# Antibody variants against a pentapeptide repeat protein

Target, a pentapeptide repeat protein from Pseudomonadota: MQVQIDSQTFDRTLPSTTGWEENSFWYCTFTGLNEEGGSIDSAFLSCKFAHCEWYWGLFNMAVFVGVKFTDCTFRGTSFAGCKFVECEFVRCHFTTDNLGGSCSFNDTRWYSCSQSGTRGIEHVFKDAF

Starting Fv (H: marks heavy-chain and L: light-chain residues, numbered sequentially along each chain): VH: QVQLQESGPGLVKPSETLSLTCTVSGFNILNQRWHWVRQAPGKGLEWLGVIQGEDKALYNTPFTSRLTISVDTSKNQFSLKLSSVTAADTAVYYCARLGSTYFDHWGQGTLVTVSS VL: EIVLTQSPDFQSVTPKEKVTITCRASQSVESKLHWYQQKPDQSPKLLIKHASVLVSGIPSRFSGSGSGTDFTLTINSLEAEDAATYYCQQSRRLPRTFGQGTKLEIK

In silico complex, binder last:
């Protein structure tokens, strides 16, 4: 069941009653998440992610509008059918899993996004801008 | 909605390769993570590995040298190959889908017996 | 690797009684602990997600609690159809791991 979650701050964990599936997050802040192998198909509007890490994550048809990622790391993480609209990536790292598998961006679209100090997506941003 | 069904030989000789296929309906196979889990007779569940996309796979440590998981997108199927099997590999093999962080859909399971 | 240890391994129970099954993790899994029911010759079925969230369609006699390292599955009025093996599974770290199982039988 989809839930709209407004103006919440999540430090290192989501509550047991909150998951990534089929939710929308509006004006939320996520700090210090450390996710392994999770799947995310939520919508994020005007959210902030800081110091979050995904290992082997799957963002599946996820939508990000006006979202800022600061000091986040994505290792061997897949973005499938995602949309990033007016998003900003600051000092983020897109790097490999323990077997050398890179992040992937299949059917993912970028609209008016920016980055600074971010590594591992330079070629994606060139093609998207 | 999502349905998973294992298929493959039920009997495999020692030292040969165990090969199973999971047929997926209800989802595009490239949009999810697909797992193999097994259960030896009278024992608990053992996670073998996962595939994401066409070729991004991760295997449980004891199986890294013997296990291959792959996807056939044209048939919407993913497969398991376990080489050099012994009697210890006799088990019911399940394919499963990982929802967010839990297994929300499972196949029916198929028994594979390793015997000469 | 995170080891999950369930207790008890086996319990013979009378219908209508309250049953409690525990799962202890070798390190904190936060609330990333899930419970499955497996009836003979069937695949596992998800009961409880995120330690305490009841899955849609699962009877309300099932409940889960706990966080960190200690977790409990409770059946508040056992029905005959609840005879099965129950497993916990953690999703905090890879590899995903399962508890060894708790088998419930009807007396």
């Amino acid at each position: 069941m989809q839930v709209q979650i407004d103006s919440q701050t999540f430090d290192r964990t989501l509550p047991s009653t909150t998951g990534w599936e089929e939710n929308s997050f509006w004006y939320c802040t996520f700090t210090g998440l450390n996710e392994e192998g999770g799947s995310i198909d939520s919508a994020f509007l005007s959210c902030k992610f800081a110091h979050c890490e995904w290992y082997w994550g799957l963002f599946n048809m996820a939508v990000f509008v006006g979202v800022k990622f600061t000091d986040c790391t994505f290792r061997g993480t897949s973005f499938a059918g995602c949309k990033f609209v007016e998003c900003e990536f600051v000092r983020c790292h897109f790097t490999t899993d323990n077997l050398g598998g890179s992040c992937s961006f299949n059917d993912t679209r970028w609209y008016s996004c920016s980055q600074s100090g971010t590594r591992g997506i330079e070629h994606v941003f060139k093609d998207a801008f | 909605q999502v349905q998973l069904q294992e298929s493959g030989p039920g009997l495999v000789k020692p030292s040969e390769t165990l090969s199973l296929t999971c047929t997926v309906s209800g989802f595009n196979i490239l949009n999810q993570r697909w797992h193999w889990v097994r259960q030896a007779p009278g024992k608990g569940l053992e996670w073998l590995g996962v595939i994401q996309g066409e070729d991004k796979a991760l295997y449980n440590t004891p199986f890294t040298s013997r296990l291959t998981i792959s996807v056939d997108t044209s048939k919407n199927q993913f497969s398991l190959k376990l080489s050099s099997v012994t009697a210890a590999d006799t088990a019911v093999y399940y394919c499963a889908r990982l929802g967010s962080t839990y297994f929300d859909h499972w196949g029916q399971g198929t028994l594979v017996t390793v015997s000469s | 690797e995170i080891v999950l240890t369930q207790s008890p391994d086996f319990q013979s129970v009378t219908p209508k009684e309250k049953v409690t099954i525990t799962c202890r993790a070798s390190q904190s899994v936060e609330s990333k602990l899930h419970w499955y029911q497996q009836k003979p010759d069937q695949s596992p079925k998800l009961l409880i997600k995120h330690a305490s969230v009841l899955v849609s369609g699962i009877p309300s006699r099932f409940s889960g609690s706990g966080s960190g390292t200690d977790f409990t599955l409770t059946i508040n009025s056992l029905e005959a159809e609840d005879a099965a093996t129950y497993y916990c599974q953690q999703s905090r770290r890879l590899p995903r791991t399962f508890g060894q199982g708790t088998k419930l039988e009807i007396k």

All structures and binding effects here were predicted by computer, not measured.

## H:N31S and L:S91H

H:Asn31 grazed target Leu58, Asn60 and Ala80, while L:Ser91 brushed target Glu36. Swapping in serine and histidine was expected to hurt relative to the start. No reliable bound arrangement emerged, so contacts could not explain why.

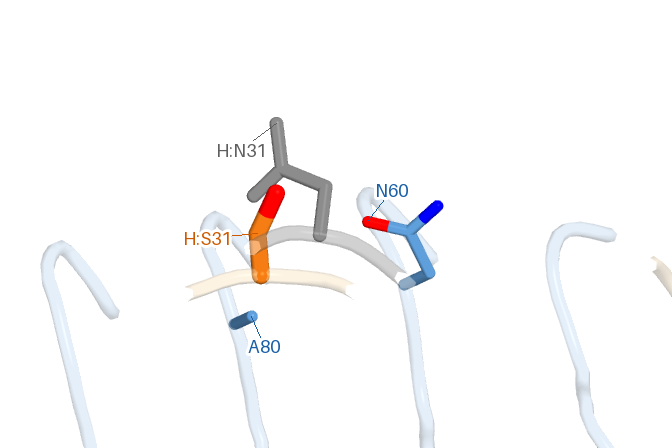
H:N31S near target Asn60 and Ala80, with the old side chain gray, the new one orange and target residues blue. Each close-up shows one of several predicted models, with close polar atoms joined by dashes; some don't hold up in repeat predictions, and the text doesn't count them.

## H:V50I, H:S100K and L:S91G

H:Val50 rested against target Trp56, H:Ser100 shared a backbone hydrogen bond with target Ser39, and L:Ser91 skimmed target Glu36. The modelled interaction got weaker. The antibody's placement was uncertain, and no single swap could be blamed.

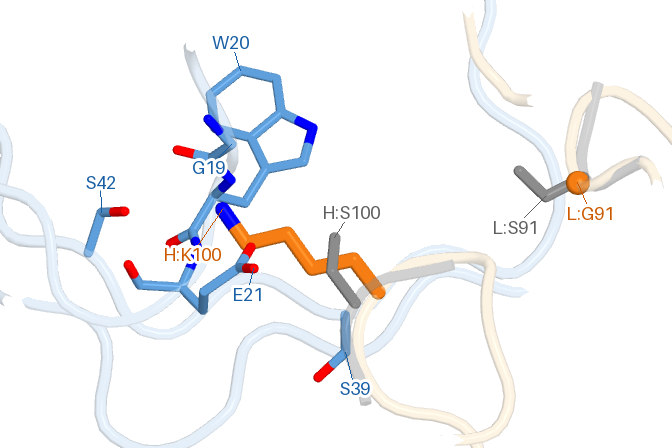
H:S100K and L:S91G overlaid on the earlier pose, with target Trp20, Glu21 and Ser39.

## H:N31Q and H:T101Q

H:Asn31 lay at the edge of target Leu58, Asn60 and Ala80, and H:Thr101 just reached target Gly38. Glutamine at both was predicted to be harmless, without improving on the start. H:Gln31 settled against target Ala80, H:Gln101 grazed target Glu35, and H:Ser100 gained packing with target Glu21, apparently all of little value.

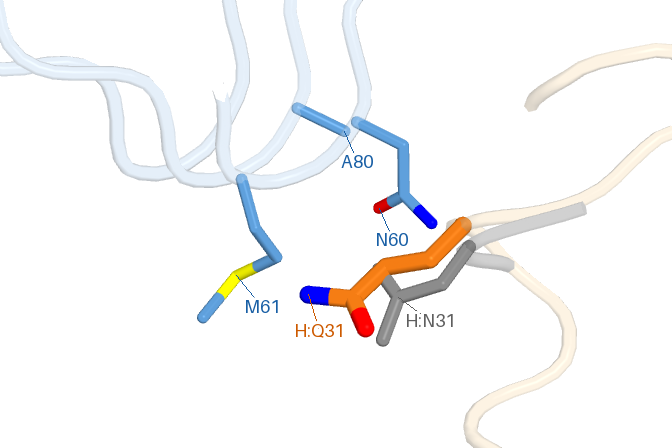
H:N31Q beside target Asn60, Met61 and Ala80.

## L:K49V and L:L94V

Framework residue L:Lys49 formed a salt bridge with target Glu21. L:Leu94 lay against target Glu36 and Tyr55, its backbone hydrogen-bonding to that glutamate. The double valine design was predicted to bind more weakly. It gave no dependable pose, though losing a charge pair plausibly contributed.

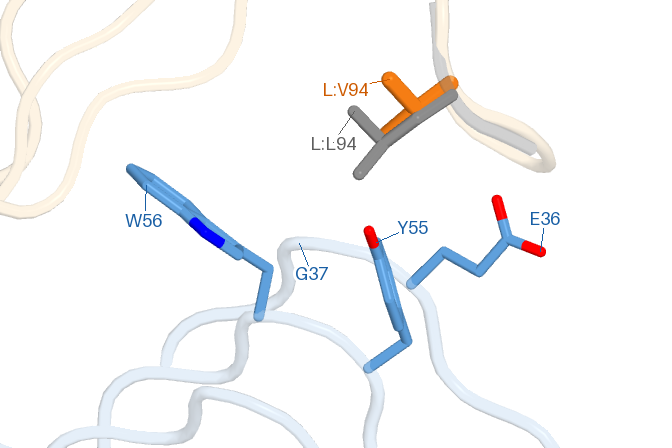
L:L94V with target Glu36, Gly37, Tyr55 and Trp56.

## H:N31T and L:R93E

H:Asn31 made only glancing contacts, and L:Arg93 in CDR-L3 paired with target Glu36. With threonine and glutamate there, the modelled interface deteriorated. Repulsion between the glutamates was a reasonable suspect, but the pose was too uncertain to check.

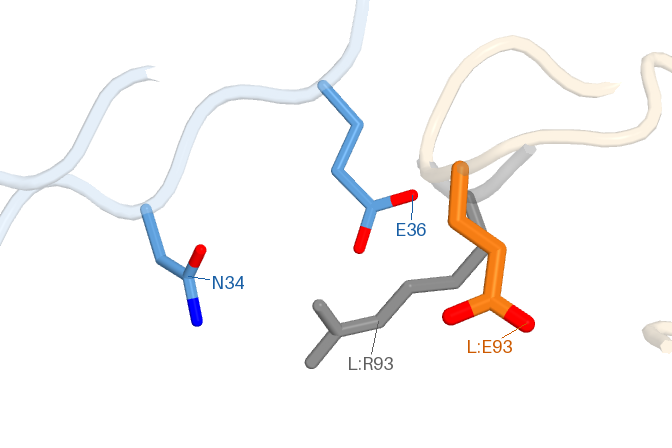
L:R93E superimposed on the earlier pose, near target Asn34 and Glu36.

## H:R33Q

H:Arg33 in CDR-H1 hydrogen-bonded to the backbone of target Gly37, Gly38 and Trp56, and also pressed against target Ser39 and Leu58. With glutamine, the antibody was predicted to bind far more tightly, becoming the best design so far.

H:Gln33 kept only the Gly38 bond and Leu58 packing. Elsewhere, H:Lys56 gained a salt bridge to target Asp97, H:Leu98 met target Gly38, and H:Ser100 leaned on target Glu21. The smaller, neutral side chain probably let neighbouring loops seat better.

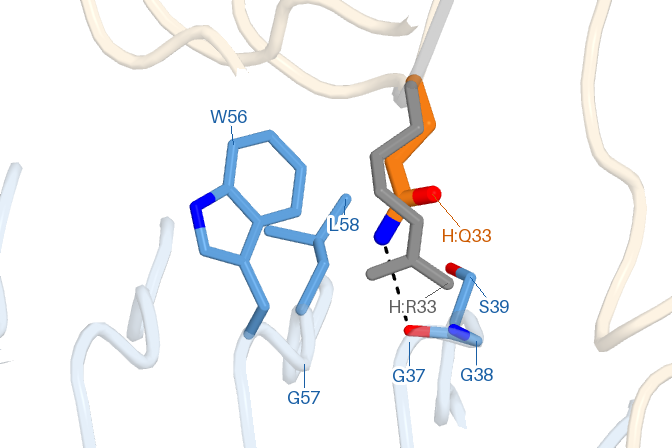
H:R33Q among target Gly37, Gly38, Ser39, Trp56 and Leu58.

## H:K56E and H:S100F

H:Lys56 contacted target Trp56, Gly76 and Ser102 and paired with target Asp97. H:Ser100 hydrogen-bonded to target Glu21 and Ser39. Added to the H:R33Q design, these swaps were predicted to be harmful.

H:Glu56 traded the lysine's contacts for a bond to target Ser104. H:Phe100 reached target Trp20 but lost the Glu21 hydrogen bond, and H:Gln52 lost its bonds to target Gly57 and Ser78. Extra packing apparently could not repay the polar losses.

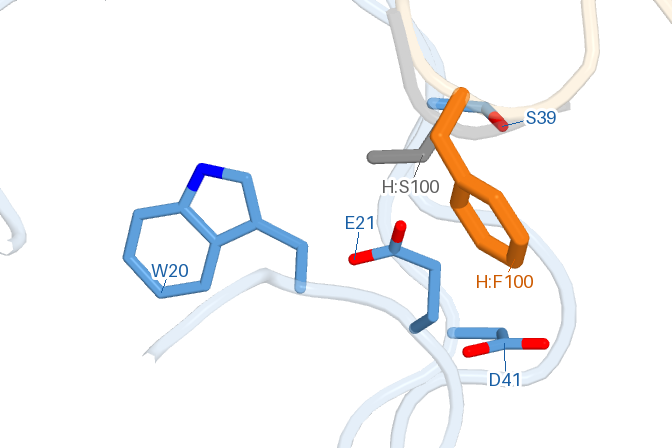
H:S100F beside target Trp20, Glu21, Ser39 and Asp41.

## L:S52R

L:Ser52 in CDR-L2 hydrogen-bonded to target Ser16. Arginine left the modelled interaction essentially unchanged and was not kept. It preserved the bond and added packing on the same residue, suggesting that serine already did the useful work.

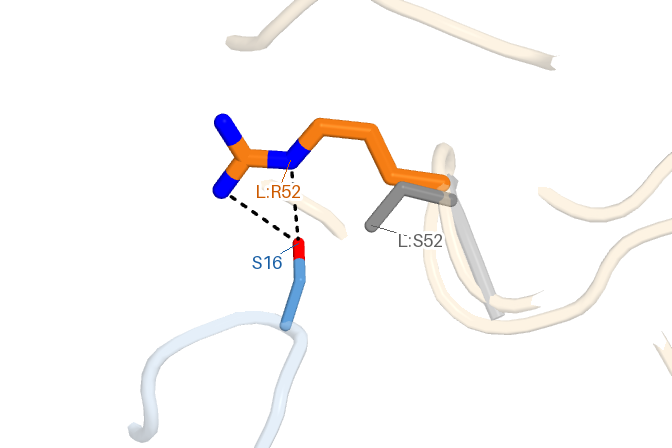
L:S52R next to target Ser16.

## H:Q33F, L:R92Y and L:R93H

H:Gln33 engaged target Gly38 and Leu58, L:Arg92 bonded to the backbone of target Asn34, and L:Arg93 paired with target Glu36. The modelled interface deteriorated sharply.

H:Phe33 packed broadly but could not replace glutamine's hydrogen bond. L:Tyr92 lost the Asn34 bond, and L:His93 reduced the salt bridge to a hydrogen bond. The heavy-chain contacts from H:Lys56 to target Asp97 and H:Leu98 to target Gly38 also vanished, so the damage may have been shared.

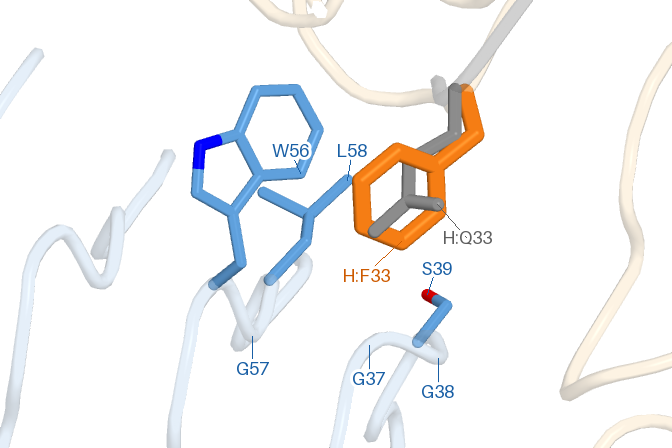
H:Q33F with target Gly38, Ser39, Trp56 and Leu58.

## H:Q32A and L:L94I

H:Gln32 lightly touched target Leu58 and Asn60, while L:Leu94 covered target Glu36, Gly37 and Tyr55. The pair was predicted to be neutral and was not carried forward. H:Ala32 still grazed Leu58, and L:Ile94 retained all but the Gly37 contact, consistent with a conservative hydrophobic exchange.

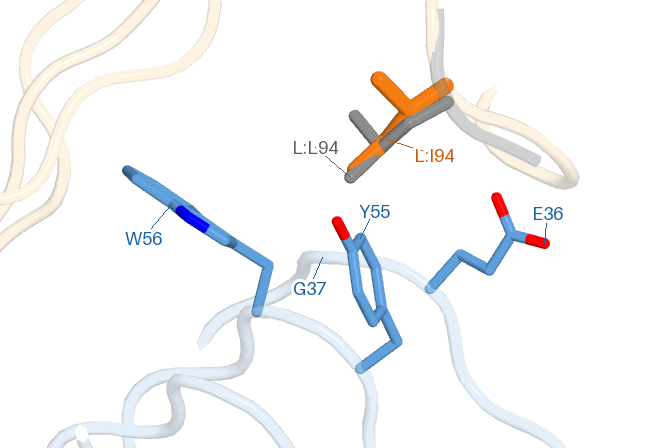
L:L94I near target Glu36, Gly37 and Tyr55.

## H:Q33H, H:L58F and L:R96W

H:Gln33 and L:Arg96 bonded to the target backbone at Gly38 and Glu36 respectively, and H:Leu58 sat against target Trp56. Rings at these positions were expected to hurt.

H:His33 and H:Phe58 both touched Trp56, and L:Trp96 lay on target Gly37, but both backbone bonds disappeared, as did the salt bridge to target Asp97. This stretch of backbone seemed to favor polar partners over bulk.

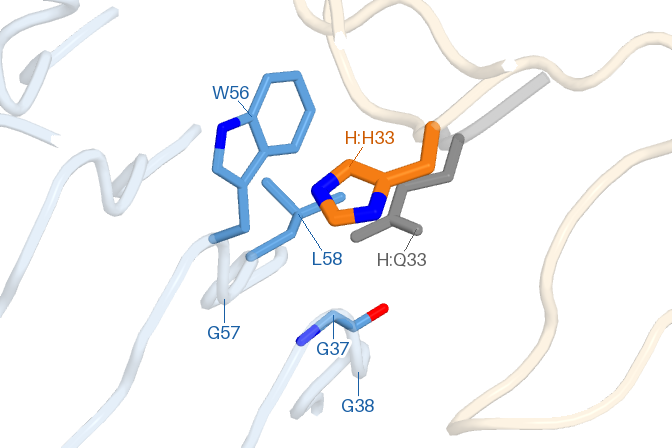
H:Q33H among target Gly37, Gly38, Trp56 and Leu58.

## H:Q52K, H:E54P and L:K32R

In CDR-H2, H:Gln52 touched target Trp56 and bonded to target Gly57 and Ser78, while H:Glu54 had no consistent partner. L:Lys32 paired with target Glu35. The modelled interaction got stronger, and all three swaps joined the best design so far.

H:Lys52 kept glutamine's contacts, adding packing on Ser78 and a bond to the backbone of target Gly76. L:Arg32 preserved the salt bridge. L:His50 gained packing, although H:Lys56 lost packing and its salt bridge. Lysine's reach may have helped, or H:Pro54 may have stiffened the loop without touching the target; neither was tested alone.

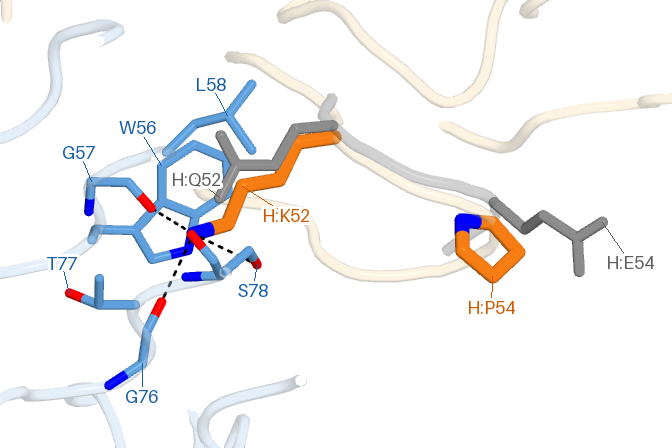
H:Q52K and H:E54P with target Trp56, Gly57, Gly76 and Ser78.

## H:G99R and L:S91G

H:Gly99 in CDR-H3 scarcely reached target Ser39, and L:Ser91 skimmed target Glu36. These swaps were predicted to be helpful, and both were kept.

H:Arg99 lay along target Glu21 and Glu22 and formed salt bridges with target Glu22 and Asp41. H:Gln32 and H:Gln33 gained hydrogen bonds, while L:His50 lost its recent packing. Matching an acidic patch with positive charge was the likeliest explanation, though L:Gly91, still marginal in contact, could have helped indirectly.

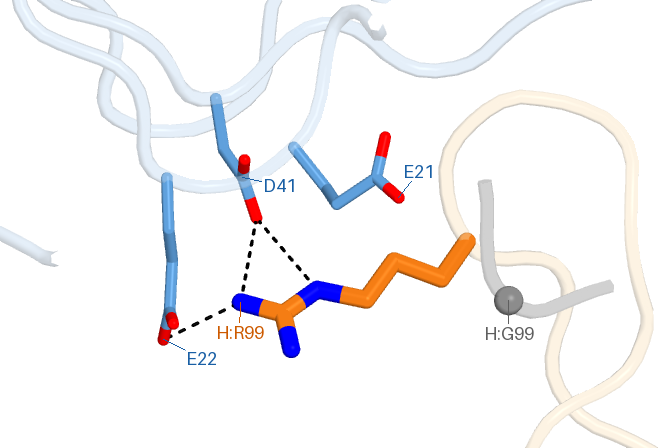
H:G99R beside target Glu21, Glu22 and Asp41.

## H:L58Y, H:R99K and L:R92H

H:Leu58 touched target Trp56, H:Arg99 bridged target Glu22 and Asp41, and L:Arg92 bonded to target Asn34. Predicted binding held about level, so the best design so far stood.

H:Tyr58 stayed on Trp56, and H:Lys99 kept the Glu22 bridge but not Asp41. L:His92 released Asn34, which L:Arg93 picked up. Retained charge and a compensating neighbour probably cushioned the losses.

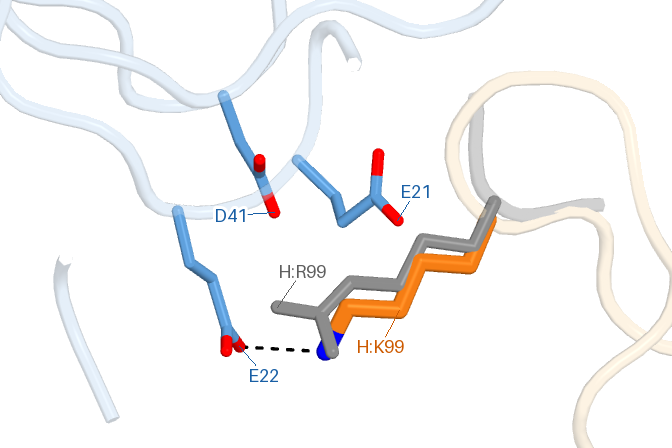
H:R99K near target Glu21, Glu22 and Asp41.

## L:R32K and L:R96Y

L:Arg32 paired with target Glu35, and L:Arg96 bonded to the backbone of target Glu36 and Gly37. The swaps were predicted to be harmless but brought no gain and were dropped.

L:Lys32 maintained the salt bridge, and L:Tyr96 found the backbone of target Gly38, although H:Gln33 lost its newer bonds. Tyrosine's hydroxyl perhaps stood in for arginine as a backbone partner.

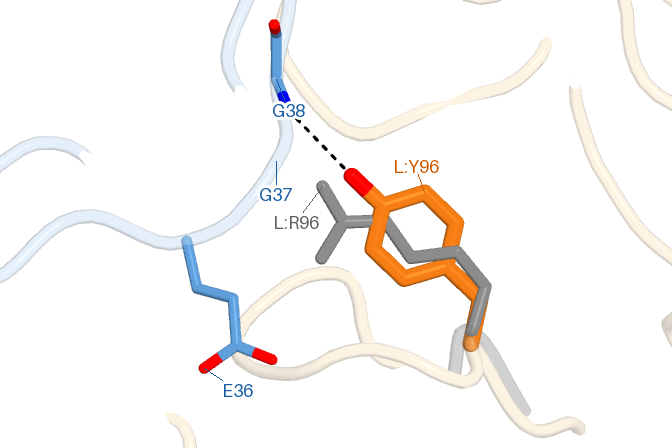
L:R96Y with target Glu36, Gly37 and Gly38.

## L:E30Q, L:V53N and L:G91Y

L:Glu30 rested on target Thr13, while L:Val53 and L:Gly91 brushed target Ser16 and Glu36 respectively. This design was predicted to bind far more weakly.

L:Asn53 bonded to the backbone of target Ser16 and Thr17, but L:Gln30 and L:Tyr91 made only faint contacts. H:Gln32, H:Gln33 and H:Arg99 all lost interactions. The bulky tyrosine might have displaced the heavy-chain loops, though its effect was not isolated.

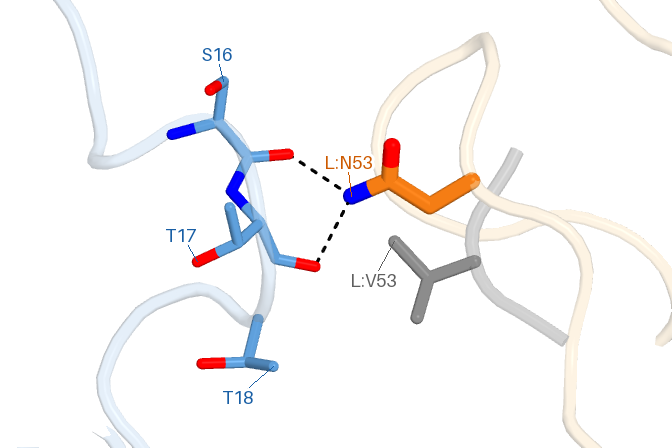
L:V53N beside target Ser16, Thr17 and Thr18.

## H:R33Q, H:Q52K, H:E54P, H:G99R, L:K32R and L:S91G together

This combination ranked best overall. It was predicted to bind far more tightly than the start, with a confidently modelled interface.

Its sequence: VH: QVQLQESGPGLVKPSETLSLTCTVSGFNILNQQWHWVRQAPGKGLEWLGVIKGPDKALYNTPFTSRLTISVDTSKNQFSLKLSSVTAADTAVYYCARLRSTYFDHWGQGTLVTVSS VL: EIVLTQSPDFQSVTPKEKVTITCRASQSVESRLHWYQQKPDQSPKLLIKHASVLVSGIPSRFSGSGSGTDFTLTINSLEAEDAATYYCQQGRRLPRTFGQGTKLEIK

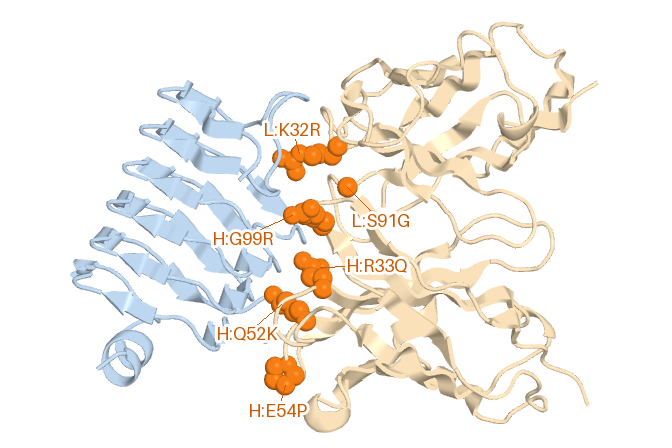
The final complex, with the target pale blue, the antibody pale orange and side chains differing from the start as orange spheres.

## What the target wanted from a binder

The predictions most clearly favored neutral, polar H:Gln33 against target Gly37 to Ser39, the only gain traced to a single swap. They also favored positive charge facing the target's acids: H:Arg99 at Glu22 and Asp41, L:Lys49 at Glu21, L:Arg32 at Glu35 and L:Arg93 at Glu36. Lysine appeared acceptable at H:99 and L:32.

Hydrophobic H:Val50 and H:Leu58 covered target Trp56, and L:Leu94 covered target Tyr55, with isoleucine tolerated there. Long hydrogen-bond donors, H:Lys52 and L:Arg96, reached the target backbone, and small, polar H:Ser100 suited target Glu21.

On the less certain evidence of combined swaps, the predictions argued against rings at H:33 or L:91, large residues at H:100, and acids at H:56 or L:93. Extra packing generally did not make up for lost hydrogen bonds and charge pairs.